# Side-chain replacements in a nanobody against pyridoxamine 5'-phosphate oxidase

The site on Heliobacterium pyridoxamine 5'-phosphate oxidase mixes aromatic and aliphatic surface with charged and polar groups. A binder must cover the former without leaving the latter short of partners. All structures here are modelled, and every effect on binding is a prediction, not a measurement.

Target sequence: MKEAIEFLNAHKTGCFATVENGKPRVRPWAFMLEDGGKFWFCTANNKDVYRQLKENPHMEFTSWEVFTIFRISGEVKFSQDIEMKKKILEENPGLKSLYGANDPVFEIFYLEHGNISFAGKTYEF

Starting nanobody: QVQLQESGGGLVQPGGSLRLSCAASGTDSSLDYMGWYRQAPGKERELVASILDPVGIKYAESVEGRFTISRDNVKNTLYLQMNSLKPEDTAMYYCRDLETGSWGQGTQVTVSS

Modelled complex:
């Protein structure tokens, strides 16, 4: 699993899938960071992704390079942890031009349990 | 449909600055997937800068370090701050909603001594 996390940190951009009324929805998205076994992402509370995850917390994210594929899936939980919002912005500088840690629309969420698929292996966490 | 209206173009000397604005309106307007493009005479329209929230921001090599894309979600307005302008930056500038494919009408930028 260490190698899967290293791949994810090197390839943060990918596709993020959610569920809306039993149908798949997918769009370009980015992974933010891993900390203490939690895999963090962000959104804004005025986006379709936020509404969809609040109604159904199941997600999947995939990223890849050439023939190497990473997938992570599970049920998300939202957090109001201001220090984690600051850390996410610090580790993802491109977001600072889009959001501030105290922006009321800025939302962060994470996977604490789920499945990772990487390089022909599957990990449950 | 998203409706886009650019403004802020004009005539400026080399080394000068301009700030372009793109006001977005209409059903489900958002600034999540936005771009600035330009078209110089006799050339194809090219990407200048883009936002793909929360993926990131991208700039054309020719403008990186001189141009800054930004947004104001309250005013529903996209901006392009253009500094250290060169004659090669002369073009019609367009904003585009990358999700819907909608274009603004454009605003002319002319950099001339």

Numbering is sequential along each chain, with no antibody scheme. Replacements are always in the binder, and each design is compared with the working design, the best so far.

## D53L and V55I

In CDR2, D53 forms a salt bridge with target K47, hydrogen-bonds to Y99 and touches L98. V55 rests against target T13, P28 and W29. According to the model, these replacements greatly decrease binding. No reliable pose emerges. Leucine cannot make aspartate's polar bonds, a plausible cause.

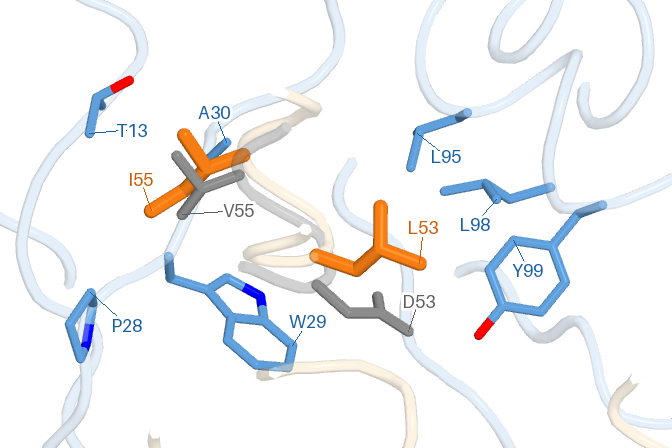
D53L and V55I near target W29, L98 and Y99, with old side chains gray, new ones orange and target residues blue. Throughout, dashed lines are the polar contacts of just the one model drawn; the text goes by what most predictions agree on, which may be fewer bonds.

## S30A, V55I and G56Q

S30 in CDR1 and G56 lack steady contacts, while V55 meets target T13, P28 and W29. Predicted affinity improves, and this becomes the working design.

I55 keeps those partners, binder A30 grazes target N46, and Q56 finds no steady partner. Framework R71 gains a backbone hydrogen bond with target S97, and N73 bonds to target D103 and the L98 backbone. These bonds may explain the gain, though no single replacement can be credited. Tolerance of V55I here points to D53L in the previous loss.

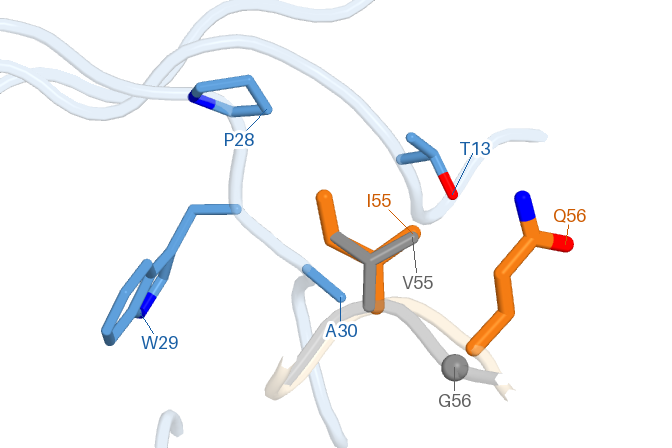
V55I and G56Q with target T13, P28, W29 and A30.

## D32E and I51V

D32 forms a salt bridge with target K47, and I51 lies against target L98. The variant's modelled grip is tighter, and both replacements carry forward. E32 touches K47 without the salt bridge, and the smaller V51 still reaches L98. The contacts do not explain the improvement.

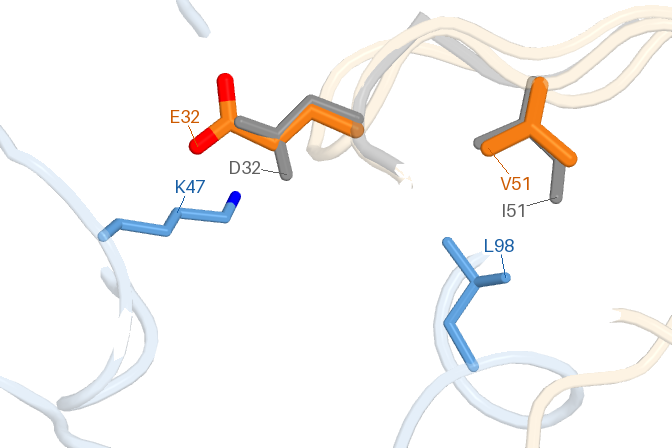
D32E and I51V with target K47 and L98.

## A30R, V51I and P54A

Binder A30, V51 and P54 touch target N46, L98 and W29, respectively. With these replacements, the modelled complex seems far more loosely bound.

R30 gains a salt bridge with target D48, and I51 keeps L98. A54 only brushes target A30, M32, C42, L95 and L98, while binder D53 loses L98. Giving up the proline ring against the tryptophan may cost more than the new ion pair returns.

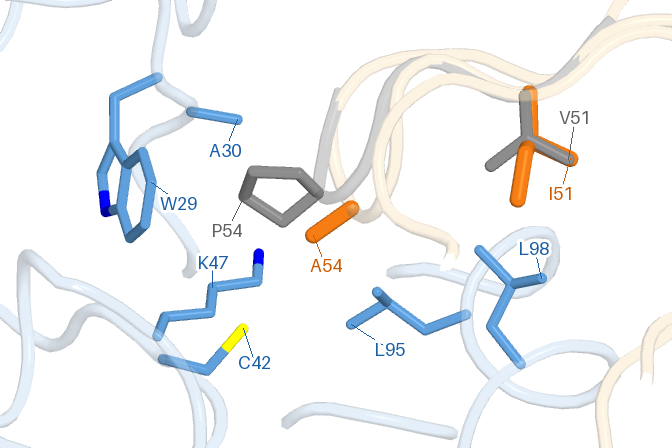
P54A and V51I with target W29, A30, C42 and L98.

## Y33I, V51K and D53S

Y33 grazes target R27 and P28, V51 meets L98, and D53 bonds to K47 and Y99. The model predicts a large decrease in binding and gives no dependable pose. Serine removes the charge facing K47, and lysine puts a charge beside nonpolar L98. Either could be responsible.

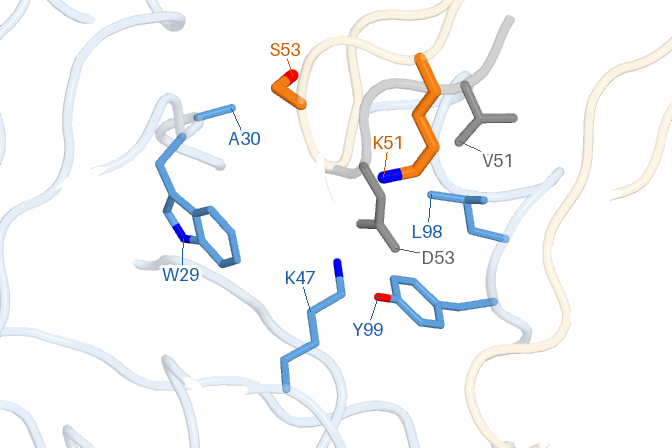
D53S and V51K with target K47, L98 and Y99.

## I55V and I57P

I55 contacts target T13, P28 and W29, and I57 contacts L98. Computed affinity improves, making this the working design.

V55 retains T13 and W29, while P57 covers target G94 as well as L98. Binder Q56 now lies against target N92, G94 and L95 and hydrogen-bonds to the G94 backbone. Proline restricts backbone motion, so it may hold the glutamine against this helix, although its effect is not isolated.

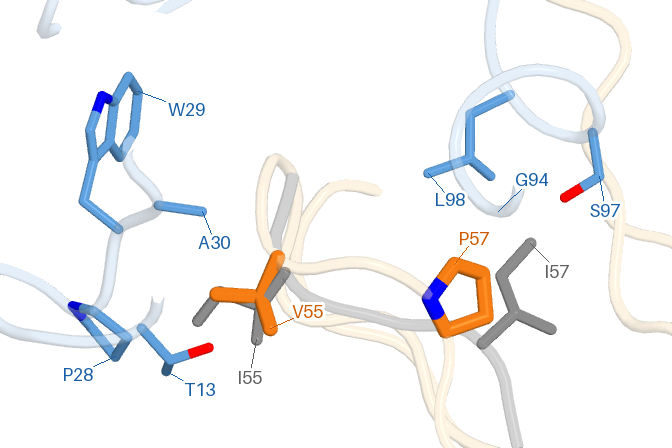
I55V and I57P with target T13, W29, G94 and L98.

## P54F and Q56M

P54 rests on target W29, and Q56 contacts N92, G94 and L95. The predicted grip is much looser, so the working design stands.

F54 reaches widely, adding target C42, T43, A44, K47, L95, Y99 and F106. However, binder D53 loses its hydrogen bond to Y99, and M56 lacks the bond to G94. The large ring probably displaces its neighbor, trading a specific polar bond for less useful contact.

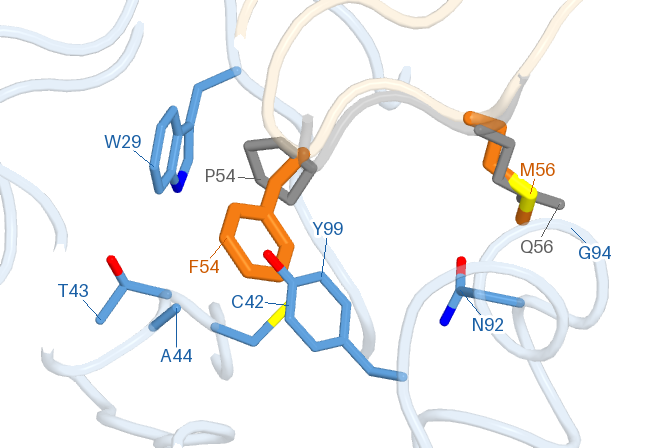
P54F and Q56M with target W29, C42, G94 and Y99.

## E32D, V51I and Q56G

E32 touches target K47, V51 touches L98, and Q56 bonds to the G94 backbone. With all three reverted, the modelled complex seems more loosely bound. D32 regains its salt bridge and I51 keeps L98, but G56 has no steady contact. Both losing the glutamine and undoing the earlier favorable pair may contribute.

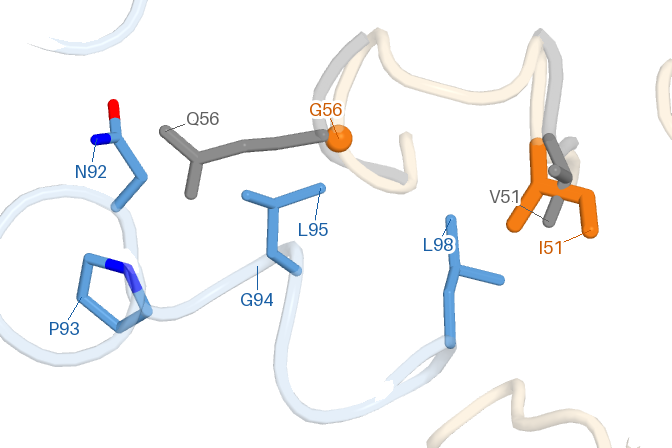
Q56G and V51I with target N92, G94, L95 and L98.

## P54L and P57S

P54 meets target W29, and P57 meets G94 and L98. According to the model, binding falls sharply. L54 adds target T43, K47 and Y99, but S57 has no stable partner. Binder Q56 loses its G94 hydrogen bond, and E32 leaves K47. Removing both prolines may let the loop slip out of register.

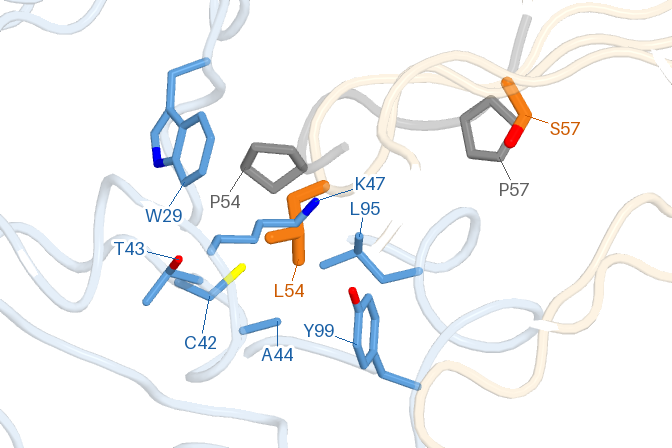
P54L and P57S with target W29, T43, K47 and Y99.

## D53M and V55L

D53 bonds to target K47 and Y99, while V55 touches T13 and W29. Predicted affinity weakens greatly.

L55 keeps the same partners. M53 touches target L98 and Y99 and makes a backbone hydrogen bond with K47, but the salt bridge is gone, as are the hydrogen bonds to Y99 from binder positions 53 and 71. Nonpolar contact seems a poor substitute for this network.

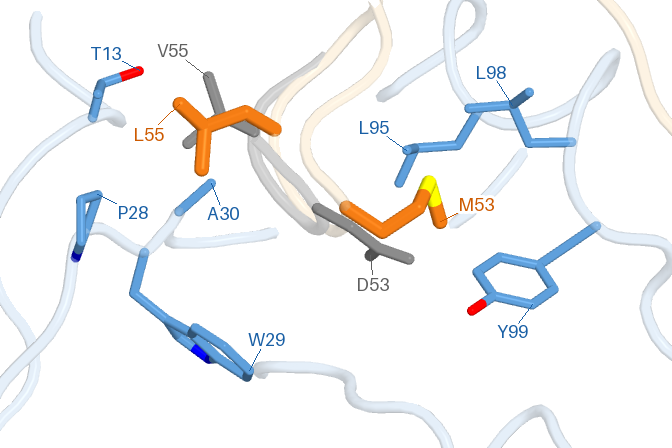
D53M and V55L with target T13, W29, L98 and Y99.

## Y33F, D53E and P54E

Y33 skims target R27, D53 engages K47, L98 and Y99, and P54 meets W29. The computed grip is far looser.

F33 touches target P28. Both glutamates form salt bridges with K47, and E54 hydrogen-bonds to Y99, but E53 shifts from L98 and Y99 toward R27 and W29. Charge alone appears insufficient: aspartate's shorter reach may matter, and adjacent acids may repel each other.

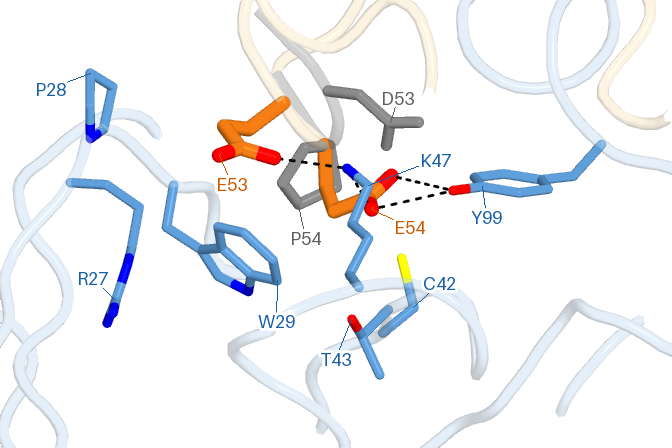
P54E and D53E with target R27, W29, K47 and Y99.

## Q56G and P57V

Q56 contacts target N92, G94 and L95, and P57 contacts G94 and L98. The modelled complex seems less tightly bound. G56 has no lasting contact, and V57 retains only L98. Reduced coverage of the helix is the likely cost.

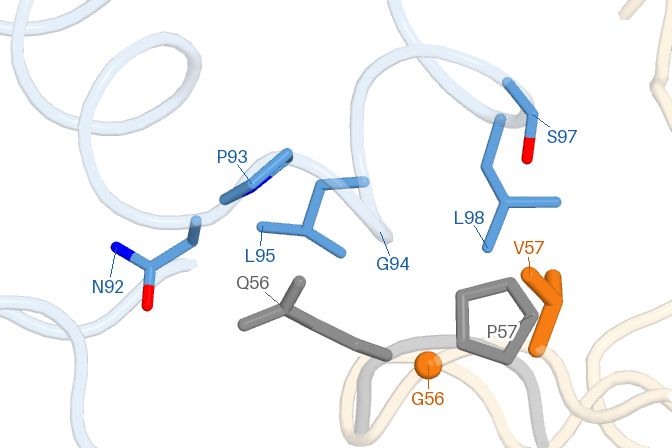
P57V and Q56G with target N92, G94, L95 and L98.

## L52I and Q56G

L52 has no steady partner, whereas Q56 hydrogen-bonds to target G94. The model predicts decreased binding. I52 gains target P28, but G56 again contributes no stable contact. The similar losses across designs containing Q56G suggest that the glutamine matters in this loop.

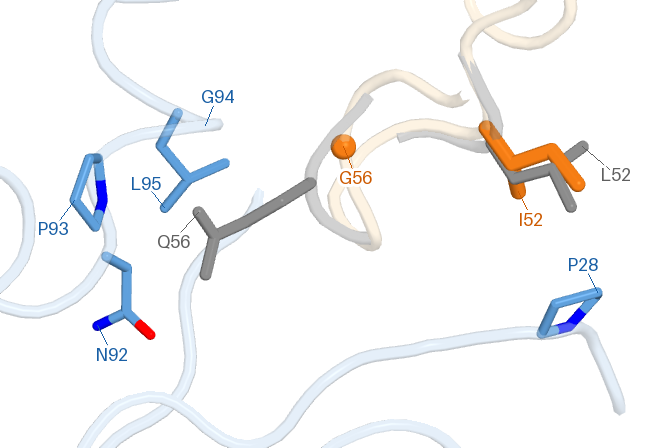
Q56G and L52I with target P28, N92, G94 and L95.

## E32D, P54F and Q56P

E32, P54 and Q56 contact target K47, W29 and the N92 to L95 segment, respectively. Expected affinity weakens greatly.

D32 restores its salt bridge, but P56 only brushes target A30 and L95, without the G94 bond. F54 again spreads toward target C42 and F106 while binder D53 loses Y99. The repeated pattern supports crowding by the phenyl ring.

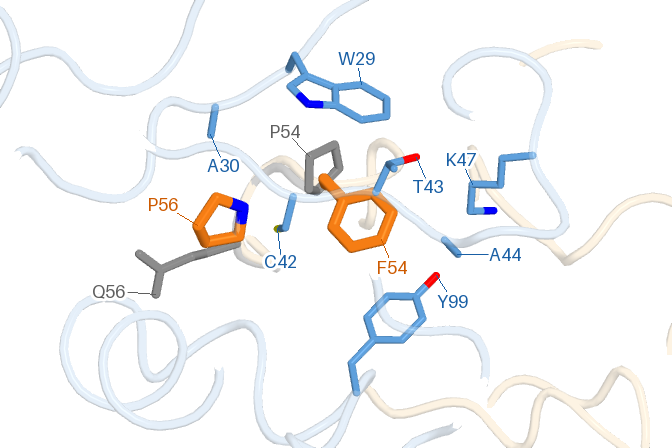
P54F and Q56P with target W29, A30, C42 and Y99.

## P54M, Q56L and P57N

P54 touches target W29, while Q56 and P57 together cover N92, G94, L95 and L98. The predicted grip is much looser.

M54 extends to target C42, T43, A44, K47 and Y99, and L56 merely grazes T13. N57 hydrogen-bonds to target S97 and the G94 backbone. These bonds apparently cannot offset the lost prolines and glutamine.

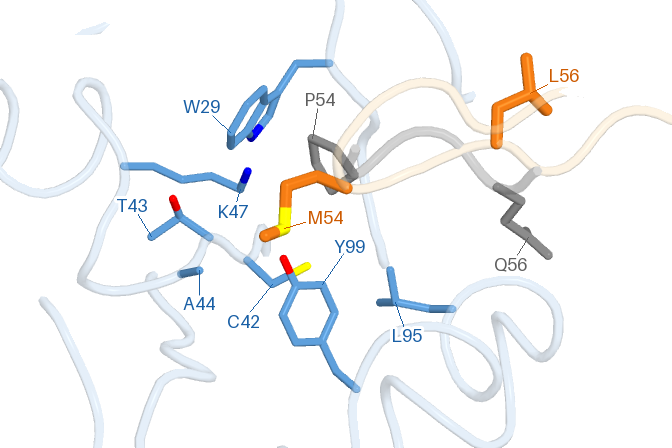
P54M and Q56L with target W29, C42, L95 and Y99.

## E32D, D53L and P54Y

E32 touches target K47, D53 bonds to K47 and Y99, and P54 meets W29. The complex is predicted to be far more loosely bound, with no trustworthy pose. Contacts cannot be assigned, but losing the acid at 53 and adding bulk at 54 both echo earlier losses.

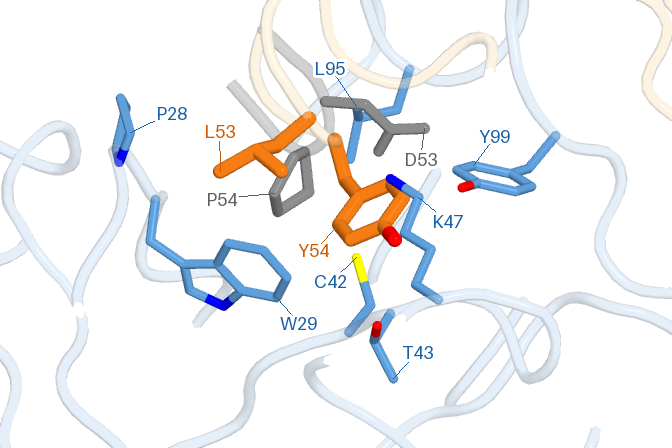
P54Y and D53L laid onto the working design's pose, with target W29, K47 and Y99.

## D53T, P54V and V55M

D53 engages target K47, L98 and Y99, P54 meets W29, and V55 meets T13 and W29. According to the model, binding decreases greatly. V54 adds target A30 and C42, and M55 adds target P28 and A30, but T53 touches only W29. The extra nonpolar contact probably cannot replace the aspartate's bonds.

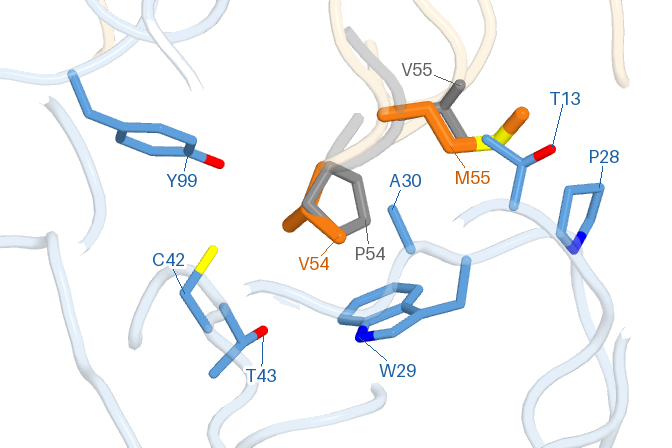
P54V and V55M with target T13, W29, A30 and C42.

## What the target wants from a binder

The best design carries S30A, D32E, I51V, G56Q and I57P, with position 55 back at valine. Its interface is modelled with confidence, and its predicted binding is far better than at the start.

Final sequence: QVQLQESGGGLVQPGGSLRLSCAASGTDSALEYMGWYRQAPGKERELVASVLDPVQPKYAESVEGRFTISRDNVKNTLYLQMNSLKPEDTAMYYCRDLETGSWGQGTQVTVSS

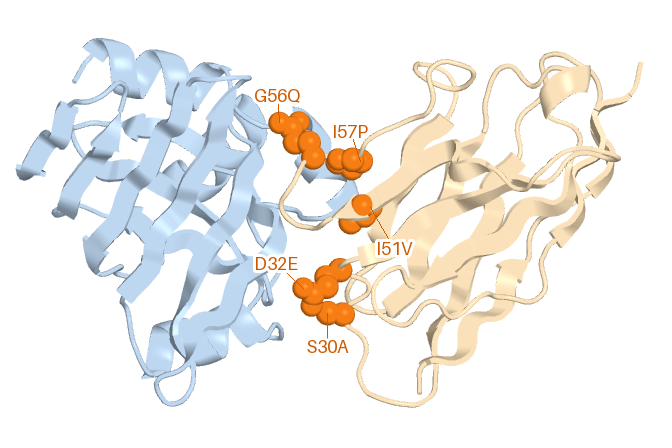
The final complex, with the target pale blue, the binder pale orange and side chains that differ from the start as orange spheres.

The predictions favor an interface centered on CDR2. Binder D53 supplies a short acid for target K47 and Y99, and P54 a compact ring against W29. Position 55 suits valine or isoleucine beside target T13 and W29. Q56 offers a hydrogen bond to the target G94 backbone, with P57 and V51 providing small nonpolar surfaces against L98.

Outside CDR2, the favored design has E32 against target K47, and a second salt bridge there appears unnecessary. Framework I69, S70, R71 and N73 engage target S97, L98, Y99, D103 and V105, largely through hydrogen bonds, though none is tested by replacement.

The predictions argue against replacing D53 or P54, even when contacts multiply, and against removing Q56 or P57 once they engage the helix. Because every design combines replacements, these preferences are inferences from recurring patterns.